# Side-chain changes in a minibinder against a DUF1080 domain-containing protein

The target was a DUF1080 domain-containing protein from a Planctomycetota bacterium.

Target sequence: MRLQLALSALLLLVSAAPSPAADGDAPQPDRDGWYQLFNGKDLTGWKLSRENQDSIRVENGAIVTNGPPCHAFYDGPVENHDFKNFQWKCEIMTKPKSNSGMYFHTKYQAEGWPQQGIEIQVNNTHGDPIKTGSLYRLKNIMNDAPAKDNEWFTQEVIVEGNKVTVKVNDKVVNQYTQPEDLKREPGWEKAIIGSGTFALQAHDPVSEVHYRKVMVKPLP

Starting minibinder sequence: DEPFELDPDLSEEEQQEQLKQKMMEAVQAALEAKAASDEEDPDAAFRRAIQKFGFKNLAPLGVDQKGFQFIAIGYMKTGNRAKLEASLDRLIRQ

This is the structural model for those sequences.
């Protein structure tokens, strides 16, 4: 009788352990608070803009951006795709002469460059002088990119209140504090710090960029 | 249509002016596309026309097409031709 109770207690401990099957469809953070936003297989949790949808696809465990303009907006369940403060990072590989971007605080837009949120540039050797790690047209890194084509690097975007920090390969390459009186170009009034989702950009037909390990750690 | 090509017989400064004039023509064509459109979003036709010009003509030249769209939308909203021209000059030369 007591031995069977001990076995029952062991079975209850096994059945009480966290089970992947209980939330197999919902993403779970790792022990450090990181969520995977990309499943490595397809664009589940990502909504493409309505234009040029062939420009964004999944190949060999990576989101690939190659073709005329299109954006993939995070539309999954993590934070109900509405993020304010966070750490967001990707492993990125750029082919030569390639341009792309990581948007945050954005909102689904069916065509054109997103007019809400801020783009963190991905560009190592494209002809555009605004390079990887730039807050596009807010605080640019000009001419010399902090990463190289044809090899995987990390870009991490840290947003805390009115401050944005960008790291490339774990080194800070850009820091920005949004002024209280910031005015943006006409038509771009929402291209500022706020809240919203993420997006990844396909820029043009000669650009090819690969993204993997697309992950976020929400912050208070 | 075929992508715009710079005239190789022009000086660098003349090529920059050639490019600027093509970009200004594209902005005007985008305004005409907007005026002809009955879409619920009144700016959608403008954005598409600017974007198409950008990836066909500016990306092959290494010109900042996202910057061009910033400038073009600003002009659509304000009508400020002097600012359009000055901004395009800076964009082309950056």
């Amino acid at each position: 009788m007591r031995l069977q109770l001990a076995l029952s207690a062991l079975l209850l401990l096994v059945s009480a352990a966290p089970s992947p099957a209980a939330d197999g469809d919902a993403p779970q953070p790792d022990r450090d608070g990181w969520y995977q936003l990309f499943n490595g297989k397809d664009l589940t949790g990502w909504k493409l803009s309505r234009e040029n949808q062939d420009s964004i696809r999944v190949e060999n465990g990576a989101i690939v951006t190659n073709g005329p303009p299109c954006h993939a907006f995070y539309d999954g369940p993590v934070e109900n795709h509405d993020f304010k403060n966070f750490q967001w990072k990707c492993e990125i590989m750029t082919k030569p002469k390639s341009n792309s971007g990581m948007y945050f605080h954005t909102k689904y837009q069916a065509e054109g460059w997103p007019q809400q949120g801020i783009e963190i540039q991905v560009n190592n050797t494209h002809g555009d002088p605004i390079k990887t790690g730039s807050l596009y047209r807010l605080k640019n890194i000009m001419n010399d990119a902090p990463a190289k084509d044809n090899e995987w690097f990390t870009q991490e975007v840290i947003v805390e209140g009115n401050k944005v920090t960008v790291k490339v390969n774990d080194k800070v390459v850009n820091q920005y504090t949004q002024p209280e009186d910031l005015k943006r170009e006409p038509g771009w009034e929402k291209a500022i710090i706020g809240s919203g989702t993420f997006a990844l950009q396909a820029h043009d037909p000669v650009s090819e960029v690969h993204y993997r390990k697309v992950m976020v750690k929400p912050l208070p | 249509d075929e992508p715009f090509e710079l005239d190789p017989d022009l000086s660098e400064e003349e090529q920059q002016e050639q490019l600027k004039q093509k970009m200004m023509e594209a902005v005007q064509a985008a305004l005409e596309a907007k005026a002809a459109s009955d879409e619920e979003d009144p700016d959608a036709a403008f954005r598409r026309a600017i974007q198409k010009f950008g990836f066909k003509n500016l990306a092959p030249l290494g010109v900042d097409q996202k910057g061009f769209q910033f400038i073009a939308i600003g002009y659509m909203k304000t009508g400020n031709r002097a600012k359009l021209e000055a901004s395009l000059d800076r964009l082309i030369r950056q």

All structures and binding outcomes described here were computed, and none was checked by experiment.

## The second and third helices

The first round changed binder arginine 48 to lysine, and the variant ranked lower than the starting design, the initial parent sequence. Arg48, on the second helix, had only grazed target Glu111, and lysine kept its charge. That contact hardly explained why the variant could not be placed reliably.

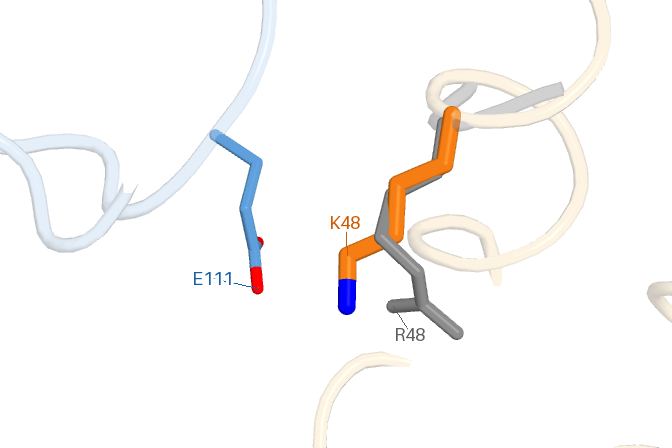
Arginine 48 to lysine near target Glu111, with old side chains in gray, new ones in orange and target residues in blue. The close-ups each come from a single predicted structure, whose polar contacts are dashed; the text counts only contacts that most of the models share.

Changing binder glycine 62 to glutamine, glutamine 65 to valine and lysine 66 to arginine made predicted affinity fall sharply. Loop residue Gly62 had shared a backbone hydrogen bond with target Asp128, and Gln65 had bonded to target His203. Lys66, on the third helix, had formed a salt bridge with target Glu119 and hydrogen bonds with Asn99, Gln121 and Gln201. Arginine's broader tip may have fitted this polar site poorly, although any of the changes could have left the binding mode uncertain.

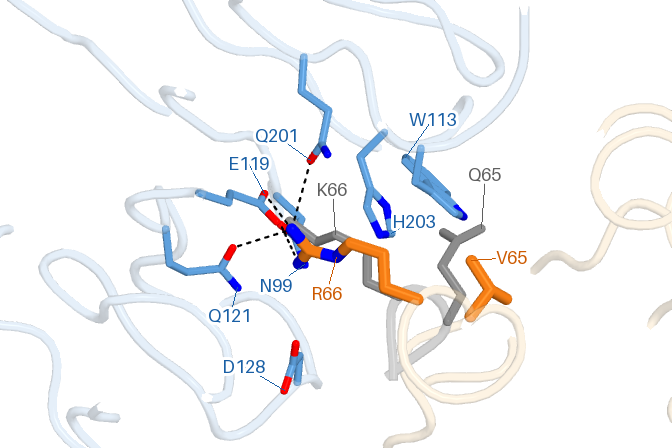
Lysine 66 to arginine and glutamine 65 to valine, with target Asn99, Glu119, Gln121 and His203.

Round three changed binder arginine 48 to glutamate, isoleucine 71 to glutamine and isoleucine 73 to leucine, and ranked far lower. Ile73 had rested against target Trp188, while Ile71 had no lasting partner. Reshaping that contact, or bringing negative charge near target Glu111, might explain the lack of a dependable complex.

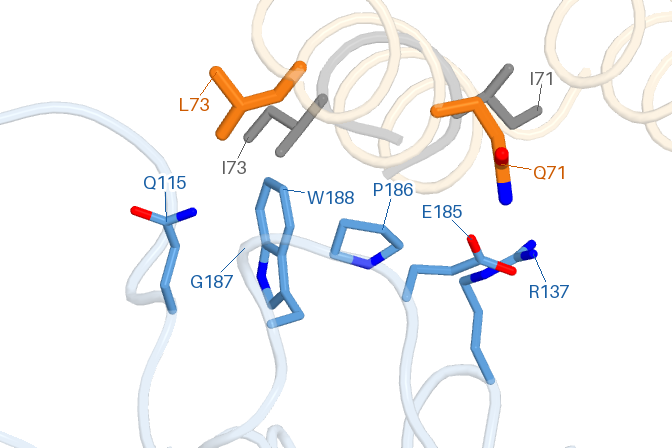
Isoleucine 73 to leucine and isoleucine 71 to glutamine, with target Arg137 and Trp188.

With binder glutamine 51 changed to threonine, glutamine 65 to glutamate and isoleucine 71 to proline, computed binding went down steeply. Gln51 had hydrogen-bonded to target Glu51 and touched Pro69, which the shorter threonine might not reach. Proline, lacking a backbone amide hydrogen, could also have disrupted the third helix.

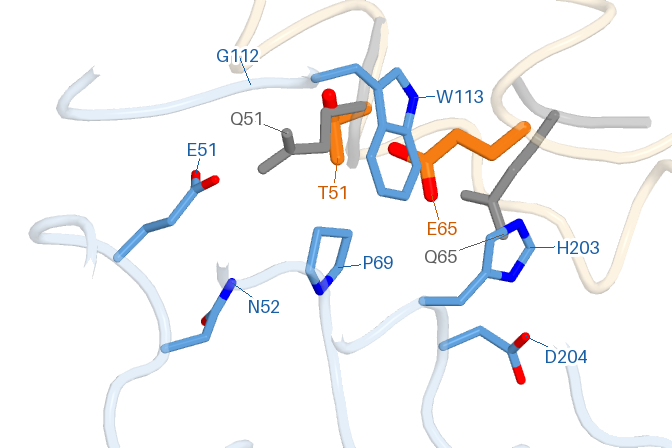
Glutamine 51 to threonine and glutamine 65 to glutamate, overlaid on the earlier pose, with target Glu51, Pro69 and His203.

## The third helix and its flanking loops

Round five changed binder glycine 67 to alanine, glycine 74 to lysine and glutamine 94 to phenylalanine, which was predicted to weaken binding greatly. The Gly67 backbone had bonded to target Tyr136, Gly74 had brushed target Pro186, and Gln94 had lain against target Pro129. Side chains at the glycine positions may have crowded the helix away from the target.

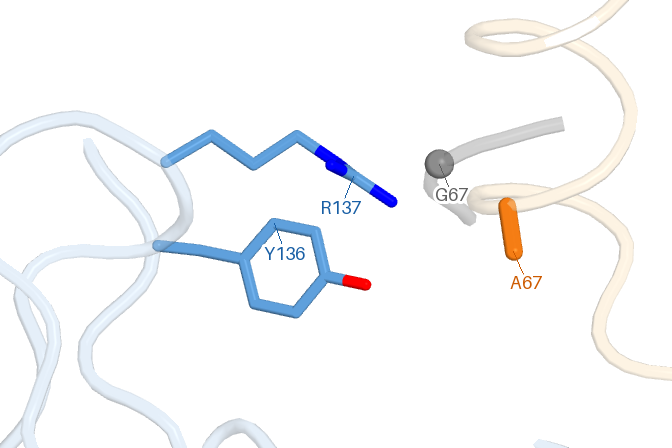
Glycine 67 to alanine beside target Tyr136 and Arg137.

Changing binder glutamine 51 to aspartate, aspartate 64 to tyrosine and lysine 77 to arginine gave a much lower rank. Loop residue Asp64 had hydrogen-bonded to target Tyr136, and Lys77 had lain along target Pro186 and Gly187. Asp51 may have been repelled by target Glu51, but no trustworthy structure emerged to separate the effects.

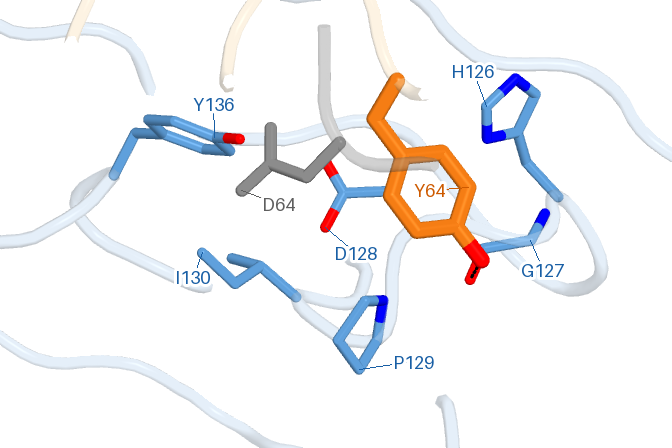
Aspartate 64 to tyrosine, with target Asp128, Ile130 and Tyr136.

In round seven, binder glutamine 94 to isoleucine was predicted to impair binding severely. This terminal residue had touched only target Pro129, a contact that did not account for the whole complex becoming uncertain.

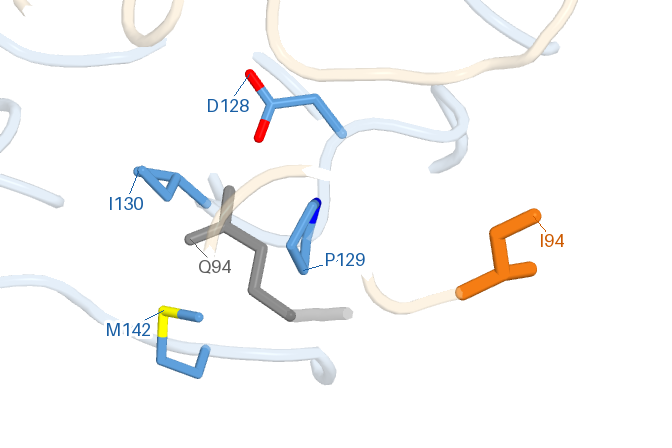
Glutamine 94 to isoleucine, overlaid on the earlier pose, with target Pro129 and Met142.

In round eight, binder aspartate 64 to tryptophan was predicted to improve binding, and the variant became the parent sequence. Asp64 had bonded to target Tyr136 but sat near the like-charged Asp128, whereas Trp64 made no persistent contact. Binder Gly62 gained a backbone bond with target Gly127, Lys66 bonded to the target Ser100 backbone, and the Phe70 backbone bonded to target Trp188. Binder Gln69 lost its bond to target Trp113. In this setting, relief of repulsion may have let neighbouring residues settle more favorably.

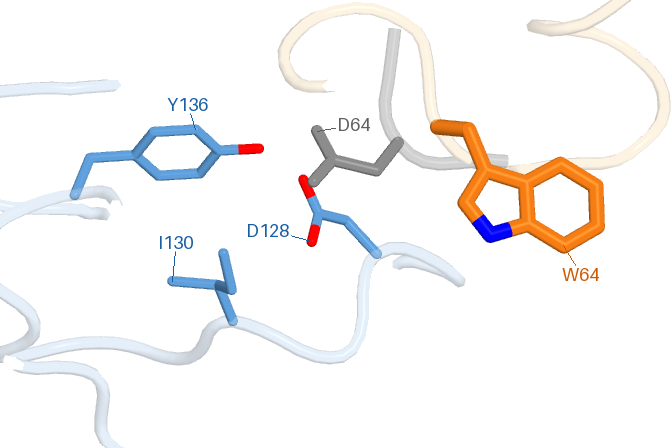
Aspartate 64 to tryptophan, with target Asp128, Ile130 and Tyr136.

## Around binder Lys66 and Phe70

Round nine changed binder lysine 66 to serine, phenylalanine 70 to serine and isoleucine 71 to tryptophan, and predicted affinity fell far below that of the new parent sequence. Phe70 had nestled among target Tyr136, Arg137, Glu185 and Trp188. Serines probably could neither fill that space nor reach the partners of Lys66.

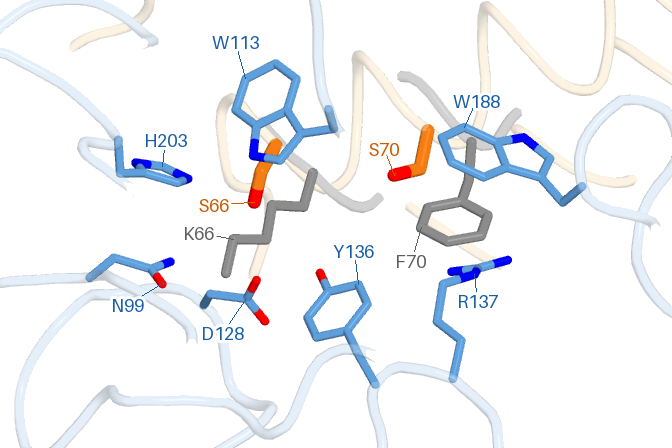
Lysine 66 and phenylalanine 70 to serine, overlaid on the earlier pose, with target Asn99, Tyr136 and Trp188.

Computed binding went down markedly when binder arginine 47 was changed to glutamate, alanine 59 to glutamate and lysine 66 to arginine. On the second helix, Arg47 had skimmed target Glu111 and Ala59 had touched target Asp204. Both glutamates would therefore have faced acidic residues, so arginine at 66 could not be blamed alone.

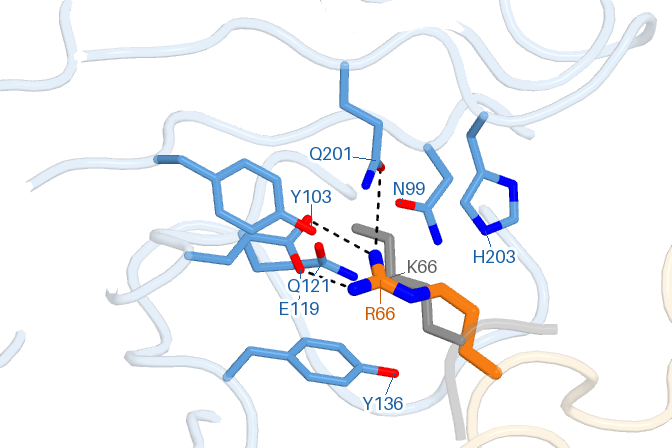
Lysine 66 to arginine, with target Asn99, Glu119, Gln121 and Gln201.

The changes of binder phenylalanine 55 to lysine, lysine 66 to threonine and phenylalanine 70 to isoleucine together ranked far lower. Phe55, on the second helix, had covered target Pro68 and Pro205. Losing both rings and the charge that paired with target Glu119 plausibly left too little to fix the binder in place.

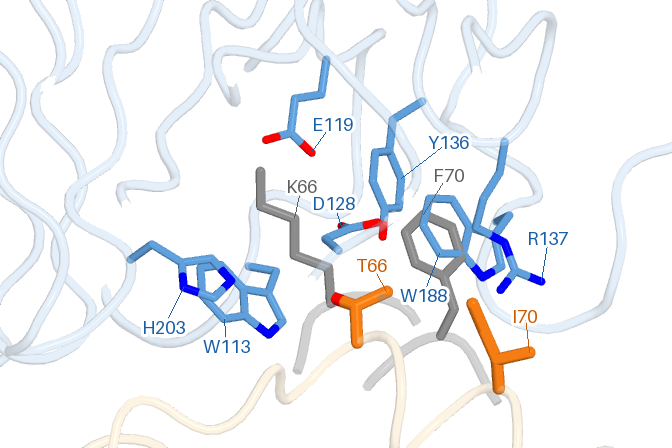
Lysine 66 to threonine and phenylalanine 70 to isoleucine, with target Glu119, Tyr136 and Trp188.

## The second helix and the target's prolines

Round twelve changed binder phenylalanine 55 to glutamine, and predicted affinity fell steeply. Aromatic rings stack well on prolines, and with the rest of this parent sequence unchanged, glutamine apparently could not replace the packing against target Pro68 and Pro205.

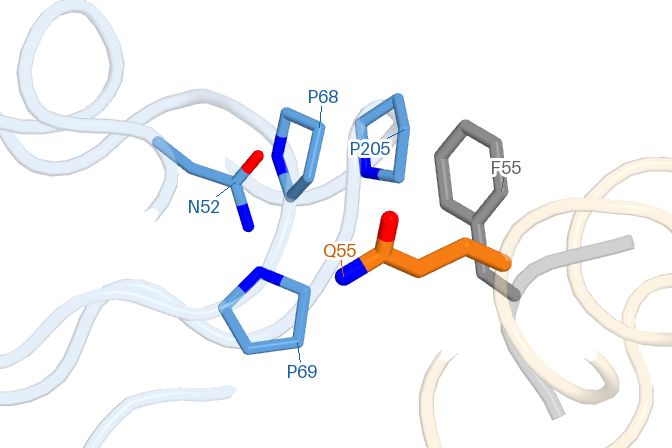
Phenylalanine 55 to glutamine, with target Pro68, Pro69 and Pro205.

Changing binder glutamine 51 to phenylalanine, phenylalanine 55 to methionine and lysine 66 to isoleucine was predicted to weaken binding substantially. In this parent sequence, Gln51 had bonded to target Glu51 and the Gly112 backbone. Nonpolar side chains could replace neither those bonds nor the ones made by Lys66, a likely reason why no convincing complex appeared.

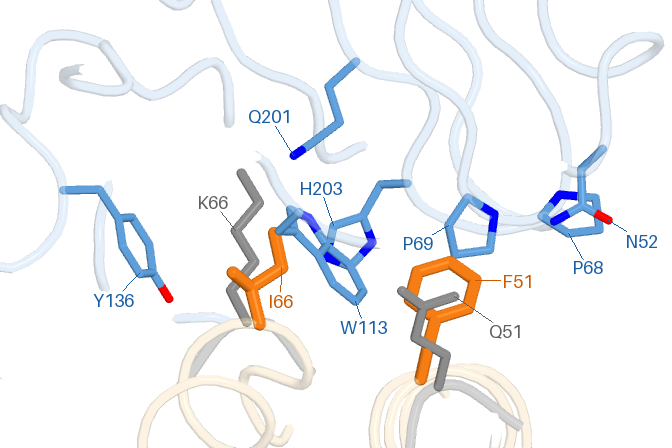
Lysine 66 to isoleucine and glutamine 51 to phenylalanine, overlaid on the earlier pose, with target Pro69, Trp113 and Gln201.

Changing binder phenylalanine 55 to glutamine, alanine 59 to methionine and tryptophan 64 to aspartate was predicted to strengthen binding, and this variant became the parent sequence. The binder shifted, so that Gln55 met target Pro69 and bonded to the His203 backbone, while Met59 kept contact with target Asp204. The restored Asp64, though again near target Asp128, bonded to Tyr136 and formed a salt bridge with Arg137. Binder Arg47 and Gln69 gained bonds to the target backbone, while Gln51, Gly62 and Lys66 lost some. Since glutamine 55 had ranked far lower alone, its value evidently depended on the accompanying changes.

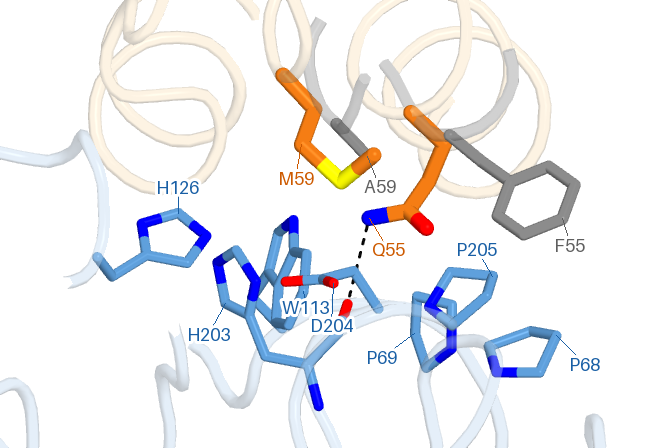
Phenylalanine 55 to glutamine and alanine 59 to methionine, with target Pro69, His203 and Asp204.

## Target Trp113 and Trp188

Round fifteen changed binder glutamine 51 to aspartate, lysine 66 to valine and glutamine 69 to threonine, and computed binding went down sharply. The binder moved, with Asp51 now against target Trp113 and Thr69 against Trp188. Val66 touched only target Arg137, and the polar network of Lys66 was gone, as were the bonds from Gln69 to target Trp113 and Gln115. These losses probably outweighed the new packing.

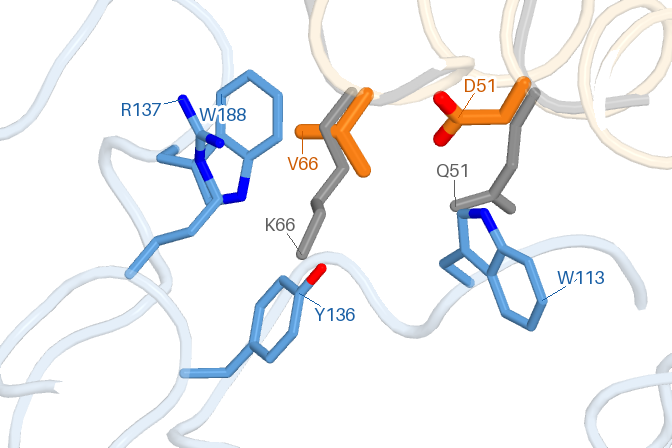
Lysine 66 to valine and glutamine 51 to aspartate, with the old binder overlaid on the new pose beside target Trp113, Arg137 and Trp188.

With binder glutamine 51 changed to glutamate, phenylalanine 70 to leucine and isoleucine 71 to phenylalanine, the design ranked lower. Leu70 retained contact with target Trp188, but Phe71 lost the contact Ile71 had made there. Binder Glu51 approached target Glu51, binder Glu39 neared target Glu111, and Lys77 lost a salt bridge with target Glu189. Poorer charge pairing may have contributed.

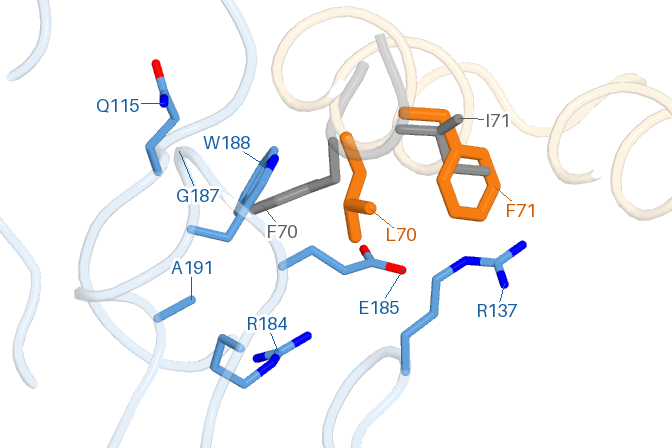
Phenylalanine 70 to leucine and isoleucine 71 to phenylalanine, with target Gln115, Glu185 and Trp188.

When binder aspartate 9 was changed to asparagine, leucine 31 to methionine and glutamine 69 to methionine, predicted affinity rose, and the changes were kept. Positions 9 and 31 had no sustained target contact before or after. Met69 gave up glutamine's hydrogen bonds and packed against both target Trp113 and Trp188, as suits a flexible nonpolar chain. Binder Met59 also reached target Val206, and Gly62 bonded to the target Asp128 backbone. Met69 was the likeliest contributor, though it was never tested alone.

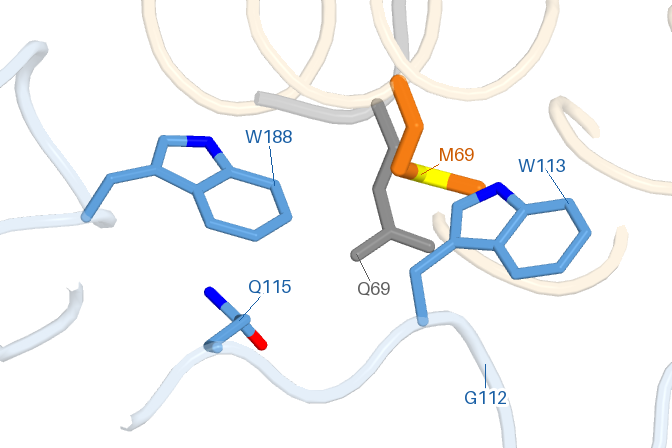
Glutamine 69 to methionine, with target Trp113, Gln115 and Trp188.

## What the target wants from a binder

This last variant was the best overall, ranking far higher than the start with a confidently predicted interface. It carried Asn9, Met31, Gln55, Met59 and Met69.

Final sequence: DEPFELDPNLSEEEQQEQLKQKMMEAVQAAMEAKAASDEEDPDAAFRRAIQKFGQKNLMPLGVDQKGFMFIAIGYMKTGNRAKLEASLDRLIRQ

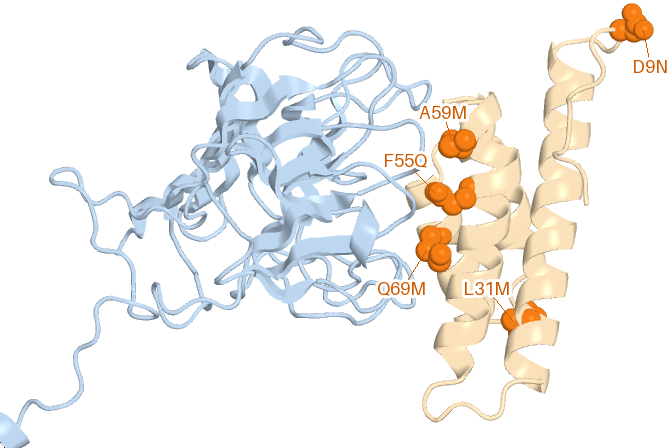
The final complex, with the target in pale blue, the binder in pale orange and side chains differing from the start as orange spheres.

The predictions favored lysine at binder position 66, paired with target Glu119 and bonded to Asn99, Gln121 and Gln201. Every variant replacing it ranked far lower, although all carried other changes. They also favored nonpolar Met69, Phe70 and Ile73 against the target's tryptophans, and Gly62 and Gly67 where the binder backbone bonded to target Asp128 and Tyr136.

On the second helix, the preferred arrangement placed Arg47 against target Glu111, neutral Gln51 against target Glu51, and Met59 against target Asp204 and Val206. Positions 55 and 64 depended on context, with Gln55 favored only alongside Met59 and Asp64. The predictions argued against acidic residues at 47, 51 and 59, proline within the third helix, and casual replacement of Arg48 or Gln94, whose sparse contacts understated their computed importance.